Designing a minibinder against a Bacillaceae DUF2513 protein

How does a small protein grip a surface where acidic, basic and greasy side chains sit close together? Burying a charge costs water contacts that a partner must repay, while nonpolar groups need a close fit. That is the problem posed by this DUF2513 domain-containing protein from Bacillaceae, approached here with a 69-residue minibinder. All structures and binding outcomes below are computed, with nothing measured at the bench.

Target sequence: MSMERDMELIRDLLIEFKGYQAGSSVTADDEKEDYHIYLLLEAGLIEAEIRNYMGGSRSFDNLHITTAGHDFIDAAKNETVWKKTKDVLKQKGVEISGVPIGVLKELLKTKMKEYIGLQ

Starting binder: DVIVVRIDLEQVLALTPDIPTVRFKNEVRLSDGSRYAIHTKVELEEDEDGEYVYVIRLISIEQIAPGDQ

In silico complex, binder last:
Amino acid sequence: MSMERDMELIRDLLIEFKGYQAGSSVTADDEKEDYHIYLLLEAGLIEAEIRNYMGGSRSFDNLHITTAGHDFIDAAKNETVWKKTKDVLKQKGVEISGVPIGVLKELLKTKMKEYIGLQ
Amino acid sequence: DVIVVRIDLEQVLALTPDIPTVRFKNEVRLSDGSRYAIHTKVELEEDEDGEYVYVIRLISIEQIAPGDQ
Repeated sequence: MSMERDMELIRDLLIEFKGYQAGSSVTADDEKEDYHIYLLLEAGLIEAEIRNYMGGSRSFDNLHITTAGHDFIDAAKNETVWKKTKDVLKQKGVEISGVPIGVLKELLKTKMKEYIGLQ
Repeated sequence: DVIVVRIDLEQVLALTPDIPTVRFKNEVRLSDGSRYAIHTKVELEEDEDGEYVYVIRLISIEQIAPGDQ
């Protein structure tokens, strides 16, 4: 079964996690959310320790946002930067949900630099 | 057995409509020695009258494997 990336969910999760203290633990509401939290970990936007439970579910313990995660949130929350990023992908015929998070991270960084430098 | 779930009031009171969710974990040991992680969240929601309320929800109760920390 293939799961689509939901970039709005990614933004919402990072916004929530931004406020967490050291030692915070997160368990997903459902499989879609669990998948997206794992994607954040895999992409280096958060750090966490995976704890597996007897029933096969997991939590993400000692969860916190990395510097790259904060930079991602800042760029993704900038509506001009976000729109320009989506426009570039649309021009290439690519939906944002089809883009690996690492690629999206670099594109957002580029658009944020342009936004700040072109002012 | 009585299970007590604790939440951090400071974190709950810091919720805003823009950041409306916070999650908590509580670990408990039952009388038979089994251990569980209880995952909850608190959400800031708007009621029918347009007033904000805090809603506590249970996400899951997960058994911790023997020998796990």

Each variant edits the working design, the best binder so far, and is compared with it.

1. Is binding lost with I19D+K25L+A37F+I64A? Prediction: yes, it declines sharply. In the starting binder, Ile19 rests on target Ile15, Lys25 pairs with target Asp61, and Ala37 and Ile64 lie against target Tyr53. The variant has no reliable pose, and with charge and packing altered together, no single edit can be blamed.

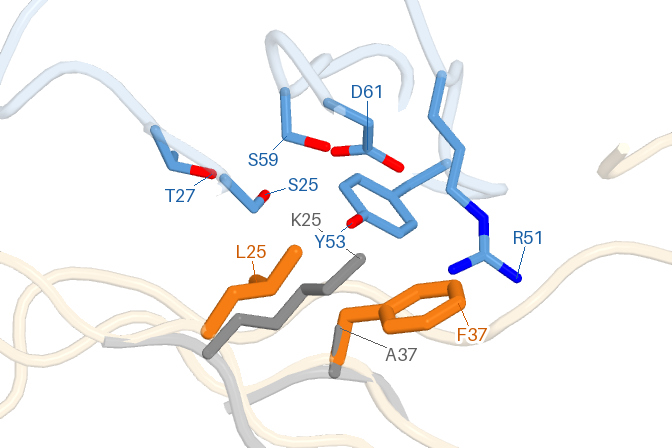
K25L and A37F on the earlier pose near target Ser25, Tyr53 and Asp61, with old side chains gray, new ones orange and target residues blue. Throughout, dashed lines are the polar contacts of just the one model drawn; some don't hold up in repeat predictions, and the text doesn't count them.

2. Does I64F improve binding? Prediction: no, it is roughly neutral. Phenylalanine in this binder loop covers target Arg51 and Tyr53, as isoleucine does, while binder Glu27 loses its salt bridge to Arg51. The ring seems tolerated without adding anything, so Ile64 stays.

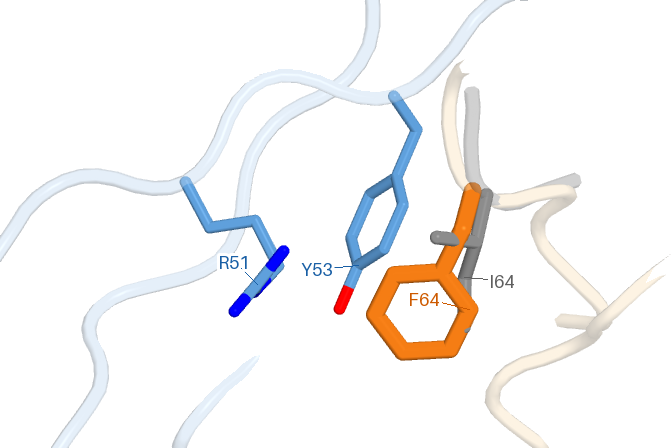
I64F beside target Arg51 and Tyr53.

3. Is P66G worth synthesizing for tighter binding? Prediction: no, it probably binds worse. The binder's Pro66 only grazes target Met54, and glycine makes no lasting contact. So light a touch explains little; proline may help by stiffening the loop.

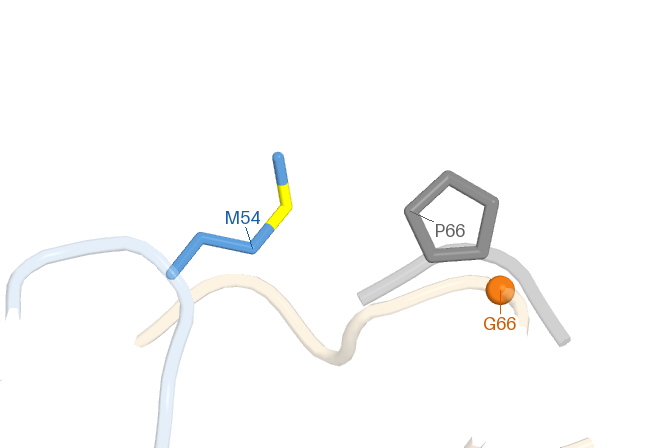
P66G near target Met54.

4. Does A37P weaken or strengthen the grip? Prediction: it weakens it greatly. Ala37, in the binder's second strand, sits against target Tyr53, and with proline no dependable pose emerges. Proline lacks a backbone NH and fits poorly within sheets, so it plausibly distorts the strand.

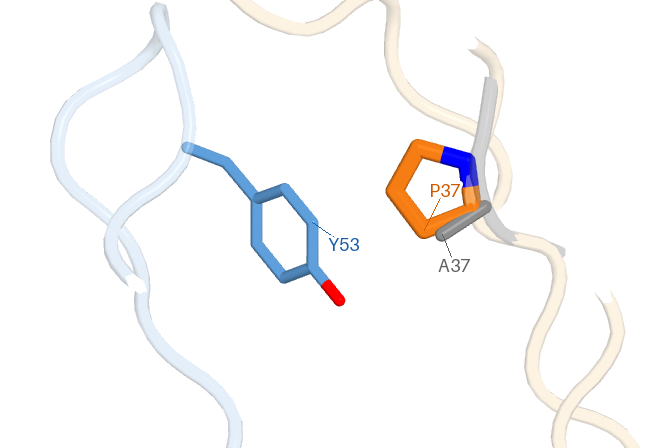
A37P on the earlier pose, beside target Tyr53.

5. Does R23F cost binding? Prediction: yes, binding declines. From the binder's first strand, Arg23 forms salt bridges with target Glu16 and Glu33, hydrogen-bonds to target Tyr20 and the Thr27 backbone, and leans on target Val26. The variant's placement is uncertain, but phenylalanine cannot supply the positive charge this acidic patch appears to need.

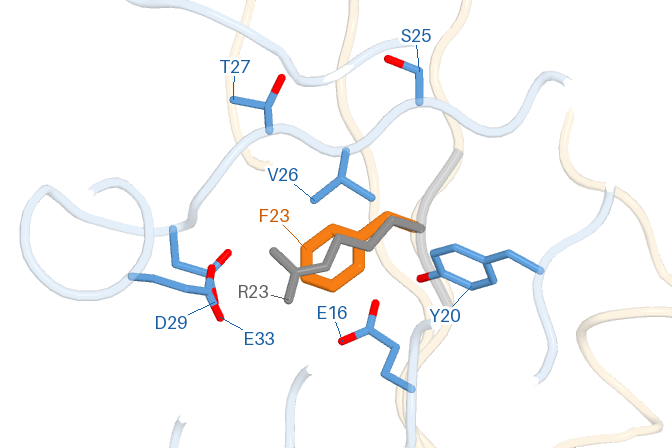
R23F on the earlier pose, among target Glu16, Val26, Thr27 and Glu33.

6. Does E62G improve binding? Prediction: yes. Glu62, in the binder's third strand, lies on target Tyr53 and hydrogen-bonds to target Ser57, whereas glycine scarcely reaches either. Elsewhere, binder Arg23 gains a salt bridge to target Asp29 and binder Ile59 settles onto target Thr27 and Asp29, though binder Asp68 lets go of target Arg51. Removing the side chain may let the sheet seat better. E62G joins the working design.

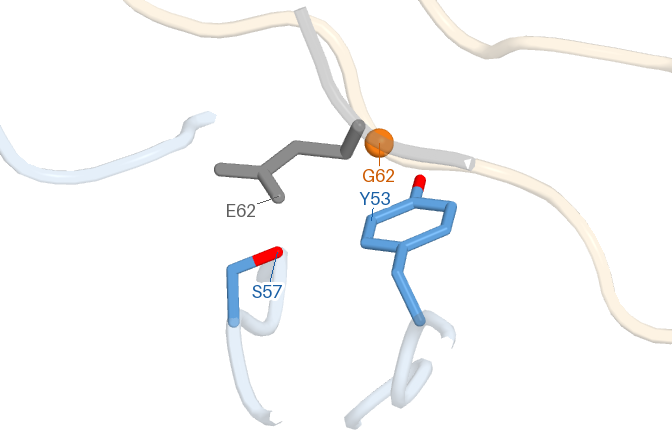
E62G beside target Tyr53 and Ser57.

7. Is R23H+E27P+K41F+P66E worth making? Prediction: no, it probably binds far worse. The edits remove the charges through which binder Arg23 engages the acidic patch, Glu27 engages target Arg51 and Lys41 engages target Asp29. They also put proline into a strand and take it from a loop. No convincing pose remains, and the possible causes cannot be separated.

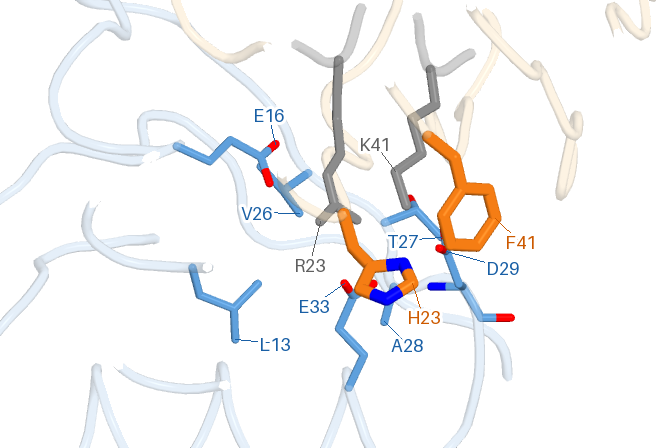
R23H and K41F on the earlier pose, near target Glu16, Asp29 and Glu33.

8. Does K25F+L30K+H39F+A65L loosen or tighten the grip? Prediction: neither, it is essentially unchanged. Binder Phe39 spreads across target Ser25, Val26, Thr27, Tyr53 and Ser59, and binder Leu65 extends from target Met54 to Asn52 and Tyr53. Position 30 stays off the interface. However, the binder loses His39's hydrogen bond to target Thr27 and the salt bridges from Lys25 to Asp61, Glu27 to Arg51 and Arg23 to Asp29. Added packing may simply offset lost polar contacts, and the edits are not kept.

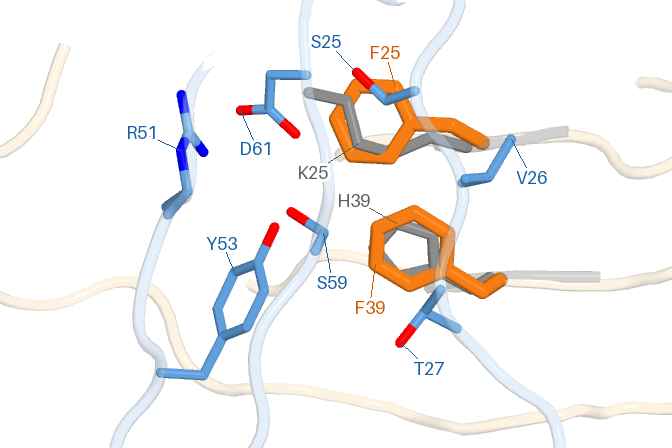
H39F and K25F near target Ser25, Thr27, Tyr53 and Asp61.

9. Is binding lost with E27D+A37Y+I59T+G62F? Prediction: yes, it falls steeply. The edits shorten the binder's acid facing target Arg51, make its contact with target Thr27 and Asp29 more polar, and replace small residues beside target Tyr53 with rings. Crowding is a reasonable suspect, but the model finds no trustworthy pose in which to check.

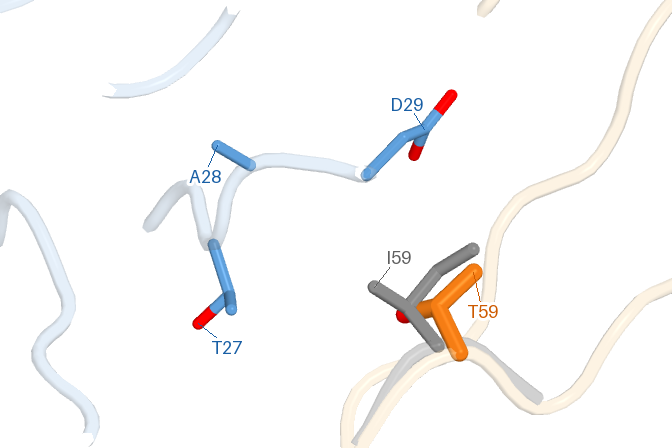
I59T on the earlier pose, near target Thr27, Ala28 and Asp29.

10. Does D18N+K25E+I59L+A65L improve binding? Prediction: no, it makes binding worse. Binder Glu25 pairs with target Arg51, giving up lysine's bridge to target Asp61, and binder Leu65 adds contact with target Asn52. But binder Leu59 only skims target Thr27 and Asp29, and both Asn18 and Ile19 come away from target Ile15. The poorer packing may outweigh the gains.

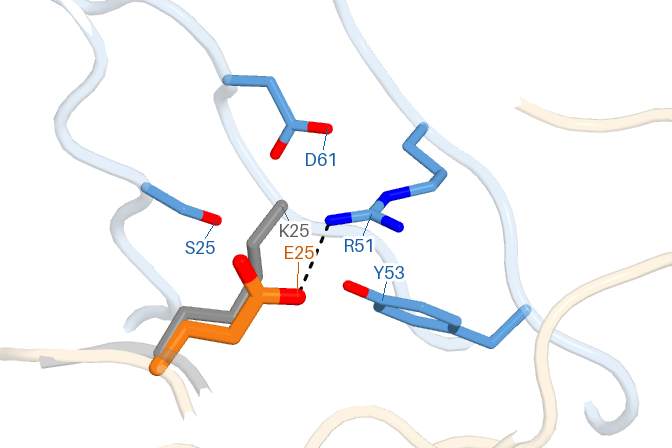
K25E among target Ser25, Arg51, Tyr53 and Asp61.

11. Is Q63K worth synthesizing? Prediction: no, it probably binds worse. In the binder's third strand, lysine keeps glutamine's packing and backbone-to-backbone hydrogen bond with target Met54. Binder Ile19 loses touch with target Ile15, but nothing at the edited position explains the decline.

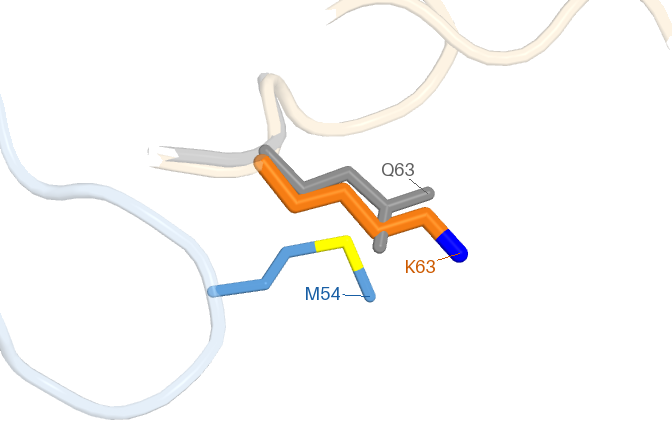
Q63K beside target Met54.

12. Does D18E+T21R+V53R+Q63K weaken or strengthen the grip? Prediction: it strengthens it greatly. Where Thr21 in the binder's first strand merely rests on target Glu16, arginine forms salt bridges with target Glu16, Asp29 and Glu33. Binder Arg23 and Ile59 give up their contacts with Asp29. Binder Glu18 still only brushes target Ile15, Arg53 makes no stable contact, and Lys63 holds target Met54 as before. Extra positive charge in the acidic patch is the likeliest explanation, although T21R is not tested alone. All four edits enter the working design.

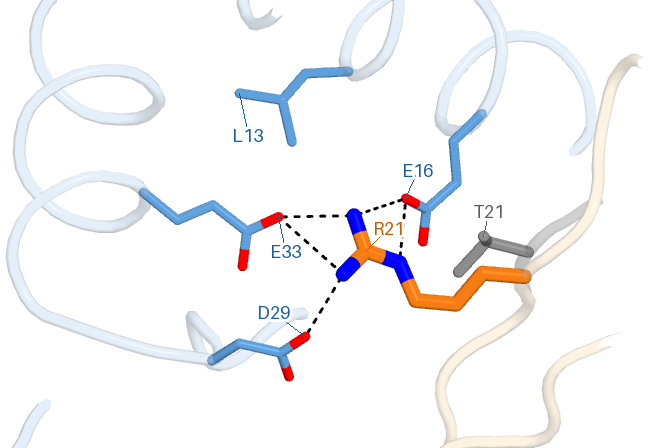
T21R among target Leu13, Glu16, Asp29 and Glu33.

13. Does binding suffer with G62W? Prediction: yes, severely. The binder's tryptophan lies against target Tyr53 and Ser57, and binder Asp68 regains its bridge to target Arg51. This echoes the arrangement with Glu62, suggesting that a sizeable side chain here hinders the overall fit even as it makes contacts of its own.

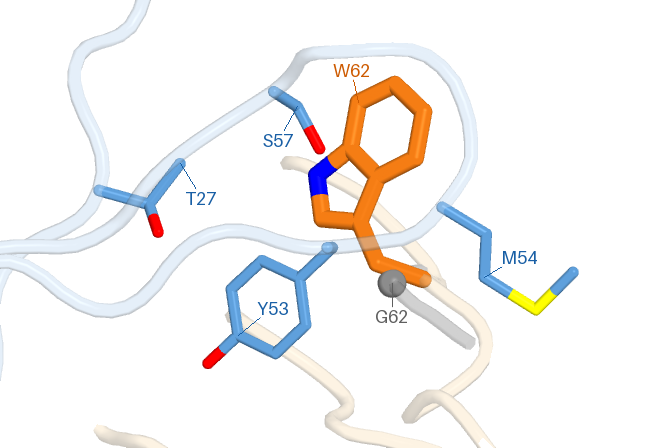
G62W near target Thr27, Tyr53, Met54 and Ser57.

14. Does K25E+H39Q+S60Y+I64Q improve binding? Prediction: no, it makes binding much worse. The binder's charge facing target Asp61 is reversed, glutamines replace His39 and Ile64 against target Tyr53, and a large ring arrives beside target Thr27. With no well-defined pose, the share of each edit is unknown.

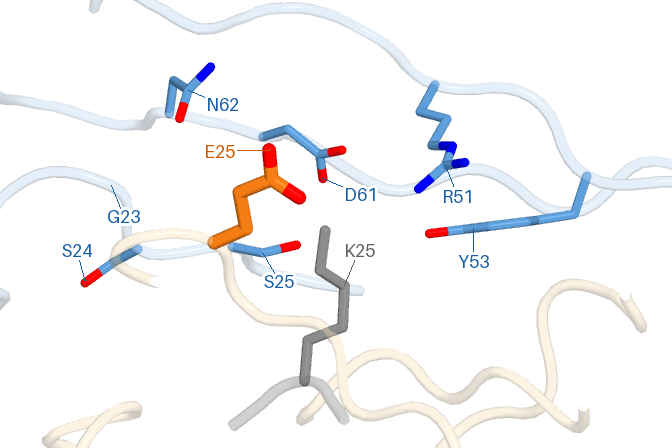
K25E on the earlier pose, near target Ser25, Arg51 and Asp61.

15. Is I19A+A37R+S60W+G62P a good candidate for synthesis? Prediction: no, it probably binds far worse. The binder's contact with target Ile15 is trimmed, bulky residues face target Tyr53 and Thr27, and proline enters the third strand. Any of these could disturb the fit, and the model cannot place the variant with confidence.

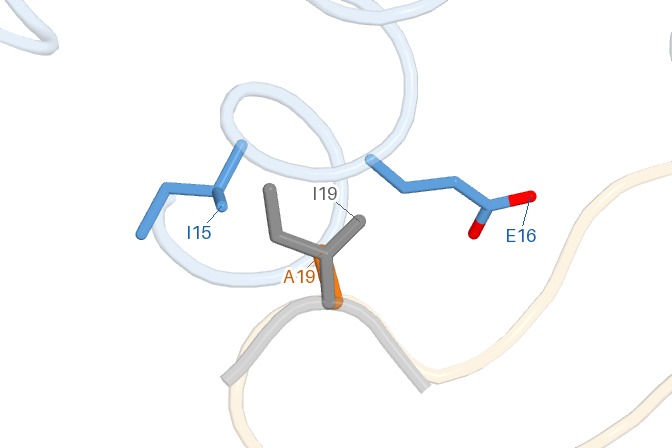
I19A on the earlier pose, near target Ile15 and Glu16.

16. Does R21N+R23M+K63I+I64Y loosen or tighten the grip? Prediction: it loosens it greatly. The pose shifts, with binder Asn21 making backbone hydrogen bonds to target Gly19 and Gln21, and binder Met23 resting on target Tyr20 and Ser25. Binder Ile63 and Tyr64 keep their predecessors' contacts. The arginines' salt bridges disappear, along with packing on target Ile15, and the new contacts apparently cannot replace that anchor.

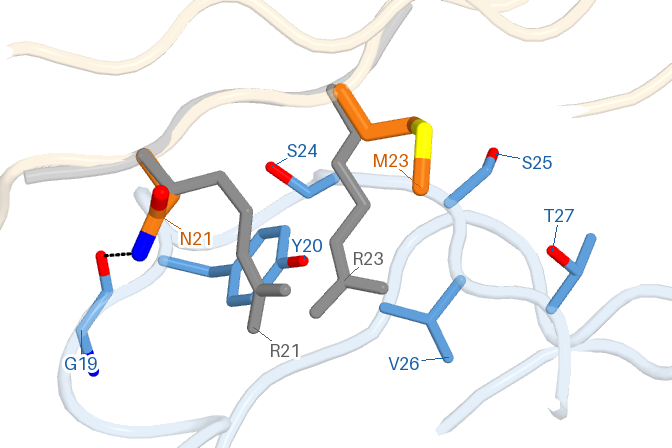
R23M and R21N near target Gly19, Tyr20 and Ser25, with the old binder laid onto the new pose.

The best design overall is variant 12, carrying D18E+T21R+V53R+E62G+Q63K. It has a confidently modelled interface and is predicted to bind far better than the start.

Final binder: DVIVVRIDLEQVLALTPEIPRVRFKNEVRLSDGSRYAIHTKVELEEDEDGEYRYVIRLISIGKIAPGDQ

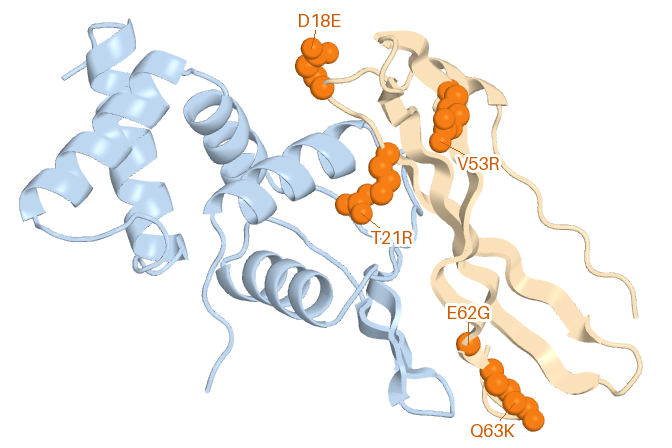
The final complex, with the target pale blue, the binder pale orange and side chains that differ from the start as orange spheres.

What does this target want? The predictions favor long, positively charged side chains facing its Glu16, Asp29 and Glu33, supplied by binder Arg21 and Arg23 with support from Lys41. Binder Lys25 and Glu27 complement target Asp61 and Arg51, though those pairs can be traded for packing at little predicted cost.

Around target Tyr53, the favored binder has a small Ala37, a ring at position 39, a hydrophobic residue at 64 and glycine at 62. Its position 63 holds target Met54 through a backbone hydrogen bond that survives each side chain tried, Pro66 is preferred to glycine, and Ile19 covers target Ile15.

The predictions argue against removing the arginines, putting proline at strand position 37 or adding bulk at 62. Extra contact alone is no guarantee of tighter predicted binding.